The target is an ArsR family transcriptional regulator from Aquitalea magnusonii.

Target sequence: METITAAELLAALGHESRLAIFRLLVEAGPQGITASAIGEQLGIPNATLSFHLSHLSRVGLIKGERESRFIRYCAAYHMMDQLIAFLTRNCCQGQPCLPMAAACGGSGHCPAPHADTPELKS

Starting nanobody, numbered sequentially along the chain: EVQLVESGGGLVEAGGSLRLSCVASGLTPDYTLRAWFRQVPGQEREFVSHIDWGSGDTYYADSVKGRFTISRDNAKNAMYLQMNELKPDDTAVYYCAAGHFYTDDITDPDAYDFWGQGTQVTVSS

Predicted structure:
């Protein structure tokens, strides 16, 4: 991933509503959720929601999946994985420097820290 | 400013054909929802056909499937509705519509933010 692409993704996530939308979609899983469900859960008016969904879609962080006349929105997990990998690539020049236990949770685990890394050093 | 301008309406005999055009100006690329609706006086607007401006994916109401074809010309910023095998029941004012709101249901008029003034289609029996 190029630095300019990562900067564009981070700029899109640098808005409170867009970050909340993205996190909700990440939690919902690959099947996604409807626009009305996003707006109801986050308390975002339709016009504002549409504007933010368009922005997130344009940068490739989310996509609408079509099923006949209906649309469900999901996070682009491959793009999220690439962004996280970019931010953590060569962390401390490959040396352990921070506990990574809170970096990511669940079966969609972020890349784990080095297995033989000491977790605590002063 | 956003403007949607329909053309191509008119009077046609049953079984005939018409081609409607909608030229848009002032829309940003985010306006990927494009559709045709129609309205008979005293009734609510009825969904006719949809095209996604990005992907070109289409969807049709059952009442027009197989007879109507929606298409686009990105270079002219124009949307078309080819209407074949017209029936008296197709008589209505036809509206083009554009939305950038991502919605649950592309057939819902509330998904569309901008509307043209409409063009009359009359099918004589």
């Amino acid at each position: 991933m190029e630095t300019i692409t990562a900067a564009e993704l981070l700029a899109a996530l640098g808005h409170e509503s867009r970050l909340a939308i993205f996190r909700l979609l990440v939690e919902a899983g690959p099947q996604g959720i409807t626009a009305s469900a996003i707006g109801e859960q986050l308390g975002i008016p339709n016009a504002t929601l549409s504007f933010h969904l368009s922005h997130l879609s344009r940068v490739g962080l989310i996509k609408g999946e079509r099923e006949s006349r209906f649309i469900r929105y999901c996070a682009a997990y491959h793009m999220m994985d690439q962004l996280i990998a970019f931010l953590t690539r060569n962390c401390c020049q490959g040396q352990p420097c921070l506990p990574m236990a809170a970096a990511c949770g669940g079966s969609g685990h972020c890349p784990a820290p080095h297995a033989d890394t000491p977790e605590l050093k002063s | 400013e956003v403007q949607l301008v329909e053309s191509g309406g008119g009077l046609v005999e049953a079984g005939g054909s018409l081609r409607l055009s909608c030229v848009a100006s002032g829309l940003t690329p985010d306006y990927t929802l494009r559709a045709w609706f129609r309205q008979v006086p005293g009734q609510e607007r009825e969904f006719v056909s949809h095209i996604d401006w990005g992907s070109g994916d289409t969807y049709y109401a059952d009442s027009v499937k197989g007879r109507f074809t929606i298409s686009r010309d990105n270079a002219k910023n124009a949307m078309y509705l080819q209407m074949n095998e017209l029936k008296p029941d197709d008589t209505a004012v036809y509206y083009c519509a554009a939305g950038h709101f991502y919605t649950d249901d592309i057939t819902d008029p509330d998904a569309y933010d901008f509307w043209g003034q409409g063009t009359q289609v009359t099918v004589s029996s």

All structures and binding effects here were computed; none was measured.

## Mutant 1

The binder's mutations were Tyr59 to Asn, Tyr102 to Ala and Asp104 to Glu. Tyr59 had rested against target Ser68 and Arg69, and Tyr102 against Leu53, Ser54, Ser57 and Tyr73. Asp104 had hydrogen-bonded to target Ala35, Ser36 and Ile71.

Swapped into the starting design, these changes impaired predicted binding. No reliable pose emerged, perhaps because aromatic packing and a close polar fit were disturbed together.

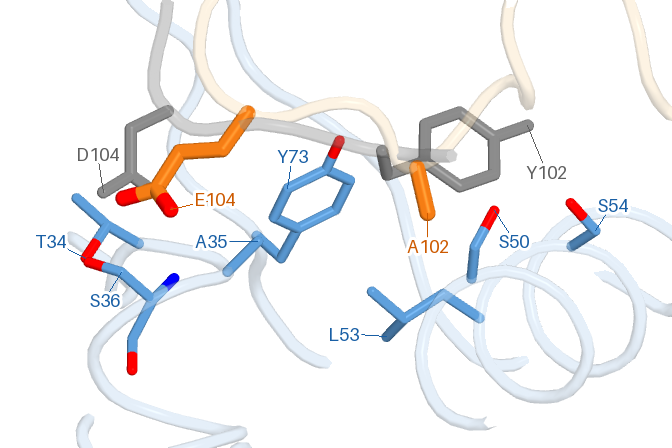
Asp104 to Glu and Tyr102 to Ala, overlaid on the earlier pose near target Ser36 and Tyr73 (old side chains gray, new orange, target blue). Dashes in these pictures mark polar contacts in a single prediction; the discussion ignores those that don't recur across predictions.

## Mutant 2

Binder Asp104 went to Glu, Asp105 to Glu and Ile106 to Thr. Asp105 had formed a salt bridge with target Arg69, while Ile106 had paired with that residue's backbone and touched Ile71.

After these mutations, predicted affinity was lower, and the binder's placement was uncertain. Both acids kept their charge but grew longer, suggesting that charge alone was insufficient.

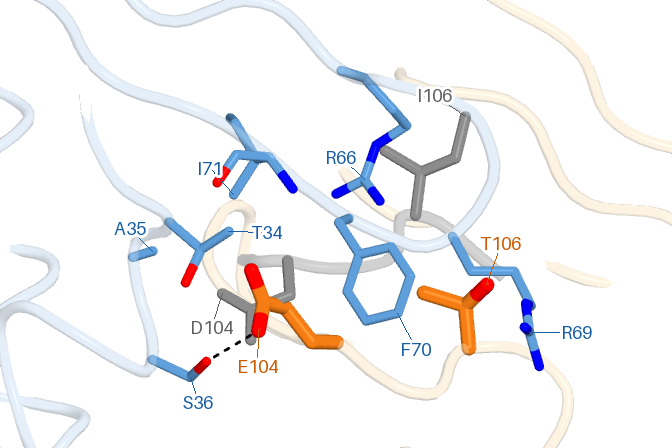
Asp104 to Glu and Ile106 to Thr near target Ser36, Arg69 and Ile71.

## Mutant 3

This mutant combined His100 to Tyr, Thr103 to Val and Asp104 to Met in the binder's CDR3 loop. His100 had hydrogen-bonded to target Ser50, and Thr103, through a backbone bond, to Tyr73.

The prediction: a worse binder, without a dependable pose. Methionine cannot reproduce aspartate's carboxylate hydrogen bonds, a plausible cost at target Ser36.

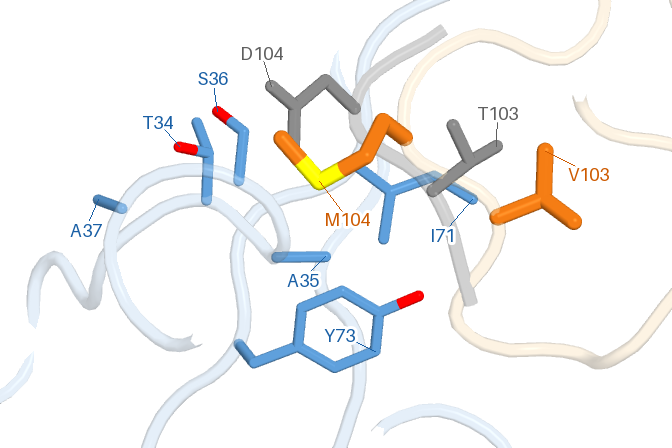
Asp104 to Met and Thr103 to Val, overlaid on the earlier pose near target Ser36 and Tyr73.

## Mutant 4

Binder His100 went to Asn, Phe101 to Gln and Asp110 to Lys. Only His100, bonded to target Ser50, had held a steady contact.

Computed against the starting design, the outcome was positive for binding, and this became the working design. Gln101 gained a backbone hydrogen bond to target Tyr73, while Asn100 and Lys110 made no lasting contact. The loop may have settled better, though no single mutation could be credited.

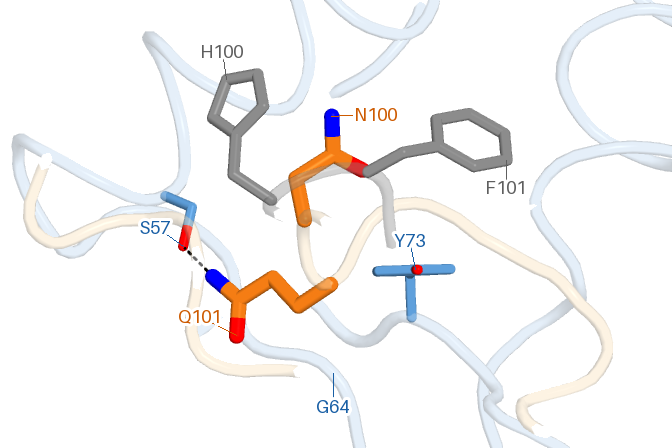
Phe101 to Gln and His100 to Asn near target Ser57 and Tyr73, with the old binder overlaid on the new pose.

## Mutant 5

The binder took Gly54 to Ser, Thr103 to Met and Asp113 to Glu. Of these, only Thr103 had engaged the target, through its backbone bond to Tyr73.

Introduced into the working design, the changes weakened modelled binding. Met103 merely grazed target Ala35, Ile71 and Tyr73, and the other new residues had no stable contacts. Losing the hydrogen bond with little packing in return may have been the cost.

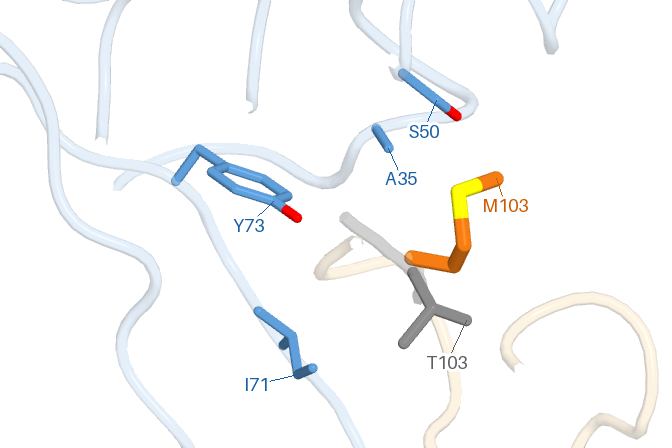
Thr103 to Met near target Ala35, Ile71 and Tyr73.

## Mutant 6

Binder Asp57 went to Asn, Tyr59 to Trp and Ile106 to Leu. Asp57 had brushed target Arg66, and the other two had lain against Arg69 and nearby residues.

Afterwards, predicted affinity was much lower, with no trustworthy pose. A larger ring and a differently branched side chain may have fitted poorly against the target's Ser68–Arg69 loop.

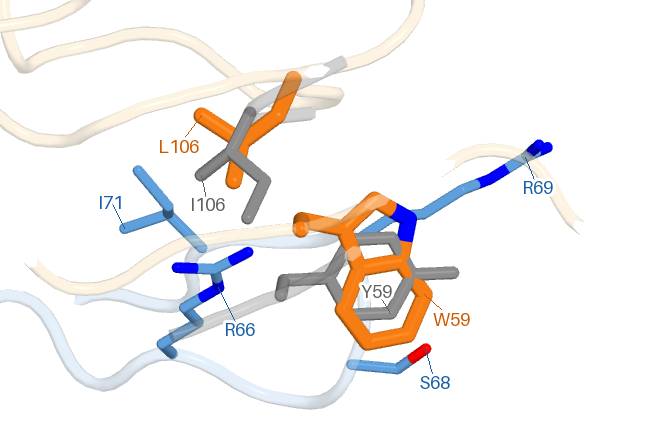
Ile106 to Leu and Tyr59 to Trp near target Ser68, Arg69 and Ile71.

## Mutant 7

The binder's mutations were Gly54 to Tyr, Thr103 to Gly and Asp105 to Glu. Gly54 had no regular partner, Thr103 had bonded to target Tyr73, and Asp105 had paired with Arg69 beside Phe70.

The modelled result: a far worse binder whose position was unresolved. Glycine could have loosened CDR3, while the longer acid could have displaced the salt bridge.

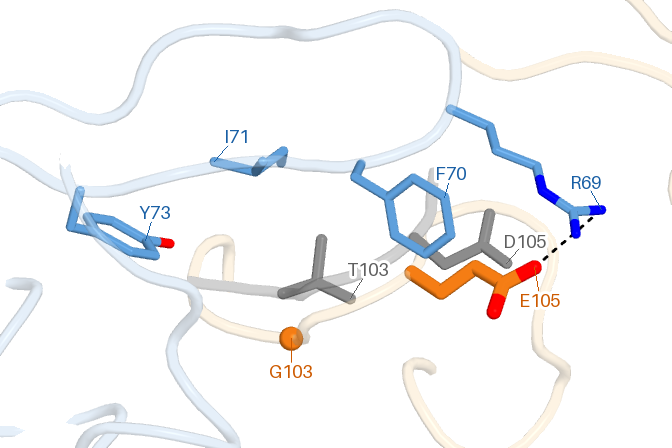
Asp105 to Glu and Thr103 to Gly near target Arg69, Phe70 and Tyr73.

## Mutant 8

Binder Tyr102 went to Ile, Asp104 to Gly and Ile106 to Leu. Tyr102 had covered the target helix from Ser50 to Ser57, Asp104 had bonded to Ala35 and Ser36, and Ile106 had contacted Arg69.

Compared with the working design, the computed outcome was strongly negative. No convincing pose remained, plausibly because both the broad ring and the carboxylate were gone.

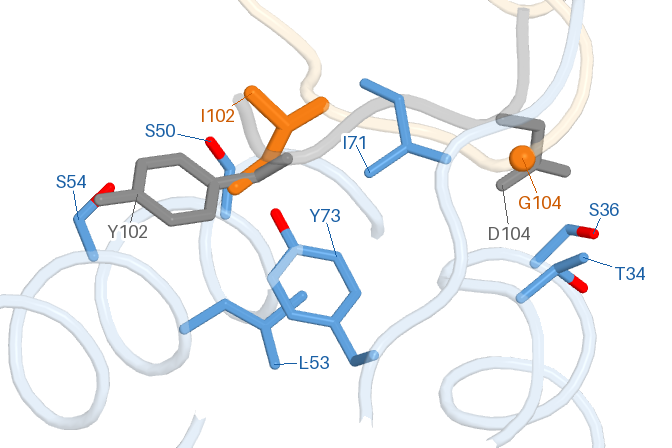
Tyr102 to Ile and Asp104 to Gly near target Ser36, Leu53 and Tyr73.

## Mutant 9

This mutant carried binder Thr32 to Gln, Asp104 to Glu and Ile106 to Thr. Thr32 had made no steady contact; the others had held target Ala35, Ser36, Arg69 and Ile71.

In the working design, these changes severely impaired predicted binding and left the pose uncertain. The mutations at 104 and 106 were shared with mutant 2, casting suspicion on that pair without separating them.

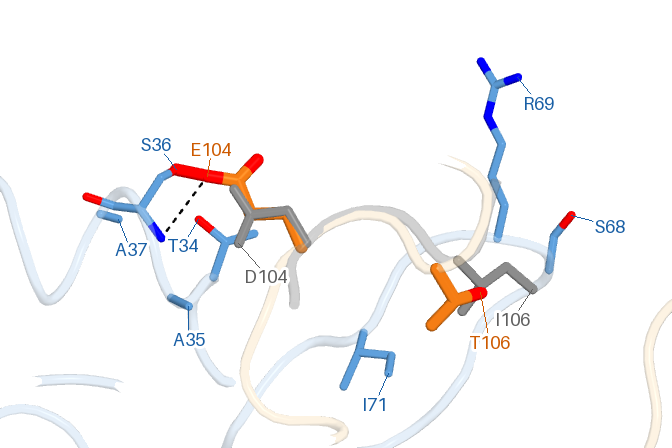
Asp104 to Glu and Ile106 to Thr near target Ala35, Ser36 and Arg69.

## Mutant 10

Binder Asp30 went to Ser, Asp104 to Thr and Asp105 to Val. Their target partners had included Ser54, Ser36 and Arg69, respectively.

After the substitutions, expected affinity was far lower, and no pose was well supported. Removing these acids probably sacrificed hydrogen bonds along with the salt bridge, which valine cannot form.

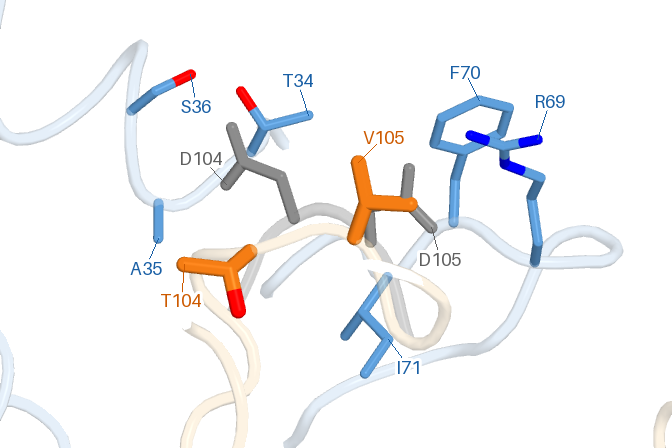
Asp104 to Thr and Asp105 to Val, overlaid on the earlier pose near target Ser36 and Arg69.

## Mutant 11

The binder received Tyr102 to Arg, Thr103 to Met and Asp104 to Tyr. This stretch had spanned the target's Leu53 helix, Tyr73 and Ser36.

The prediction: a much poorer binder, with no settled pose. Arginine likely suited the surface around target Leu53 badly, and tyrosine may have been too bulky for the aspartate's site.

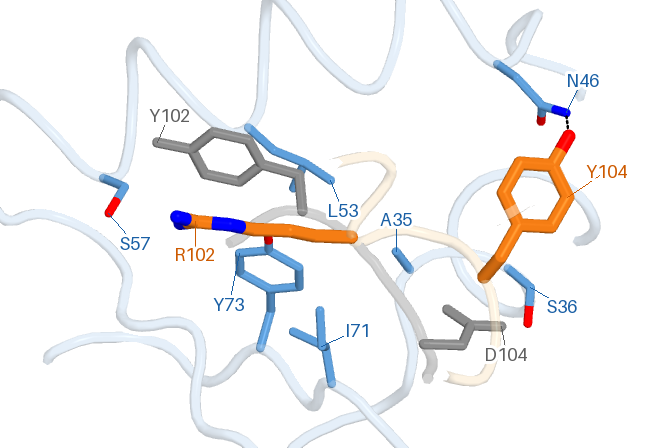
Tyr102 to Arg and Asp104 to Tyr near target Ser36, Leu53 and Tyr73.

## Mutant 12

Binder Gly54 went to Ser, Tyr59 to Val and Thr103 to Met. Gly54 had lacked a steady contact, Tyr59 had leaned on target Ser68 and Arg69, and Thr103 had bonded to Tyr73.

Computed against the working design, the outcome was strongly positive, and this mutant took its place. Met103 nestled against target Ala35, Asn46, Leu49 and Ser50, with a backbone hydrogen bond to Arg66. Binder Val59 only skimmed target Ser68, and binder Ser54 still had no steady partner.

Other contacts shifted too. Binder Asn100 now touched target Ser50, and Gln101 made a backbone bond to Arg66, which binder His50 released. Asp104 gained packing on target Ala35 but lost Thr34 and its backbone-to-backbone bond with Ile71.

Mutant 5 had also carried Gly54 to Ser and Thr103 to Met, so those alone did not explain the gain. Shrinking Tyr59 may have let the binder shift and seat the methionine, although Asp113 to Glu could also have hampered the earlier mutant.

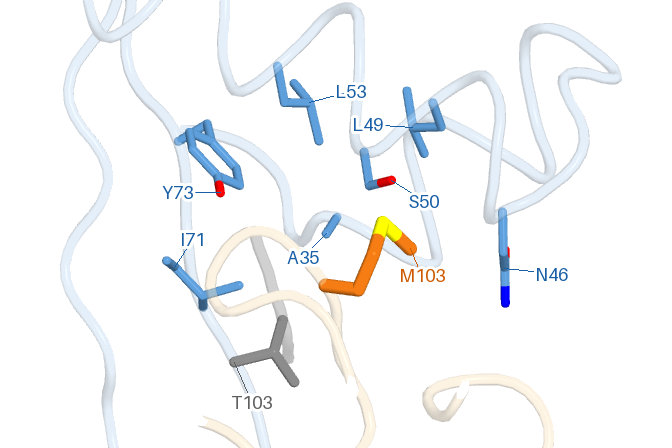
Thr103 to Met near target Ala35, Asn46, Leu49 and Ser50.

## Mutant 13

The binder's mutations were Val59 to Phe, Asp104 to Asn and Ile106 to Leu. Val59 had grazed target Ser68, Asp104 had bonded to Ala35, Ser36 and Ile71, and Ile106 had paired with Arg69.

Placed in the new working design, they sharply reduced predicted binding, leaving no credible pose. Asparagine keeps aspartate's size but not its charge, which may have mattered, as may the restored bulk at 59.

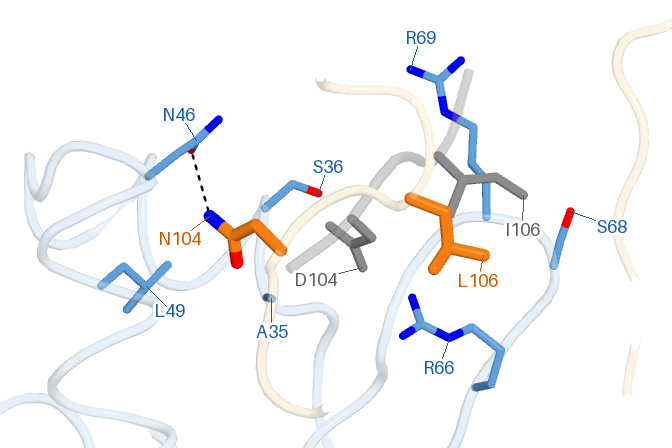
Asp104 to Asn and Ile106 to Leu near target Ala35, Ser36 and Arg69.

## Mutant 14

Binder Asn100 went to Gln, Tyr102 to Leu and Ala111 to Met. Asn100 had touched target Ser50, Tyr102 had covered Leu53, Ser54, Ser57 and Tyr73, and Ala111 had brushed Asn46.

Following these changes, modelled affinity was much lower and the pose unreliable. Leucine may have covered too little of the helix, while the larger residues may have crowded it.

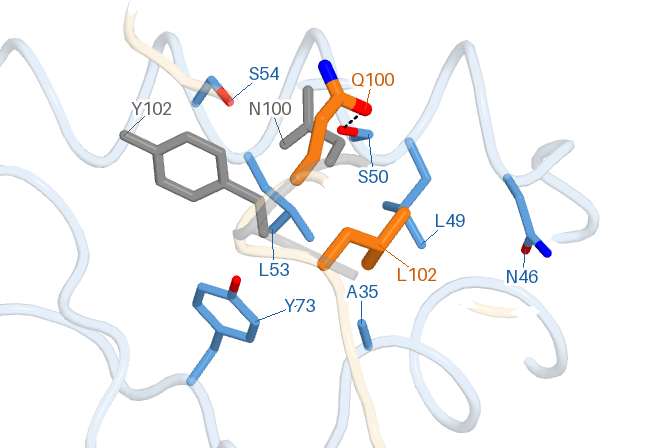
Tyr102 to Leu and Asn100 to Gln near target Ser50, Leu53 and Tyr73.

## Mutant 15

This mutant combined binder Tyr102 to Phe, Asp104 to Ala and Ala111 to Thr. These residues had contacted the target around Leu53, Ser36 and, lightly, Asn46.

The computed result: a far weaker binder that could not be placed reliably. Phenylalanine preserved the ring, making the lost carboxylate the likelier cause, although tyrosine's hydroxyl was never tested alone.

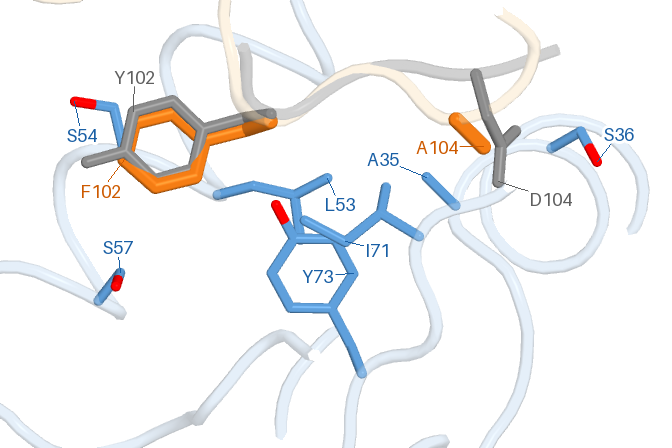
Asp104 to Ala and Tyr102 to Phe near target Ser36, Leu53 and Tyr73.

## Mutant 16

Binder Asp30 went to Leu, Tyr102 to Leu and Met103 to Ile. Asp30 had formed a salt bridge with target Arg58, Tyr102 had lain against Leu53, and Met103 had reached Leu49.

Against the working design, the prediction was strongly negative, with no clear pose. Leucine cannot pair with arginine's charge, and the shorter, branched isoleucine may have missed methionine's packing.

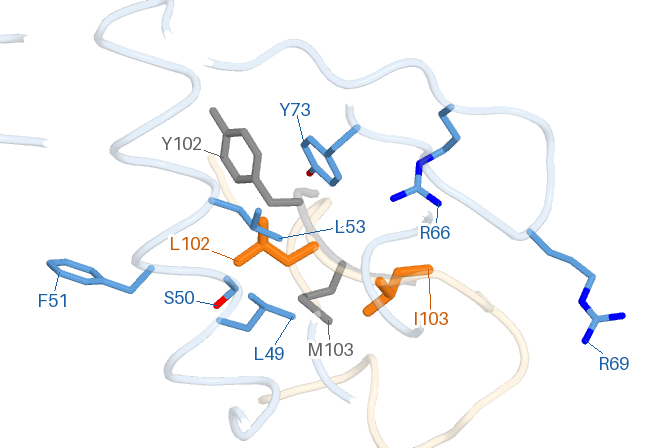
Tyr102 to Leu and Met103 to Ile, overlaid on the earlier pose near target Leu49 and Leu53.

## Mutant 17

The binder took Asp104 to Glu, Ile106 to Val and Lys110 to Glu. Asp104 had bonded around target Ser36, while Ile106 and Lys110 had made backbone bonds to Arg69 and Asn46, respectively.

Swapped into the working design, these changes greatly impaired predicted binding, and the pose became uncertain. As in earlier mutants, glutamate may have been too long at 104, though the other mutations could have contributed.

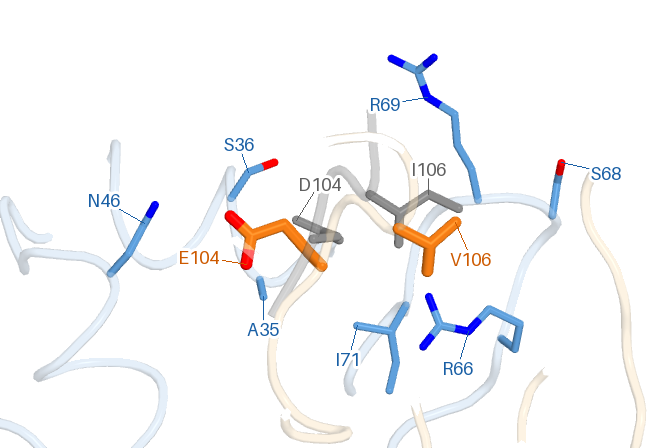
Asp104 to Glu and Ile106 to Val near target Ser36, Arg69 and Ile71.

## What the predictions favored

Mutant 12 was best overall, with a confidently modelled interface and far better predicted binding than the start. It carried Gly54 to Ser, Tyr59 to Val, His100 to Asn, Phe101 to Gln, Thr103 to Met and Asp110 to Lys.

Final sequence: EVQLVESGGGLVEAGGSLRLSCVASGLTPDYTLRAWFRQVPGQEREFVSHIDWSSGDTVYADSVKGRFTISRDNAKNAMYLQMNELKPDDTAVYYCAAGNQYMDDITDPKAYDFWGQGTQVTVSS

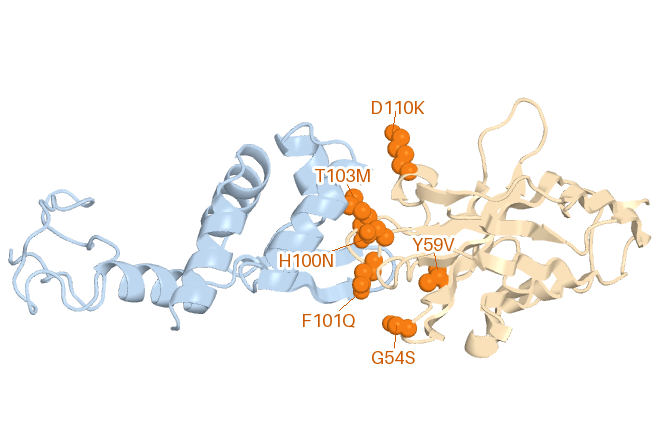
The final complex, with the target pale blue, the binder pale orange and mutated side chains as orange spheres.

CDR3 carried most of the interface. The predictions favored tyrosine at binder position 102 against the target's Leu53 helix and Tyr73, and a long, flexible methionine at 103 reaching Ala35 and Leu49, in combination with a small valine at 59. They favored a short acid, aspartate, at 104 to bond with target Ala35, Ser36 and Ile71. Binder Asp105 and Asp30 paired with target Arg69 and Arg58, while Ile106 held Arg69 through its backbone and packing.

Every mutant that replaced Tyr102, Asp104, Asp105 or Ile106 fared worse, even with similar side chains. Because mutations always came in groups, individual requirements remained inferences, but the predictions favored preserving these residues and avoiding longer acids, lost charges or a lost aromatic ring among them.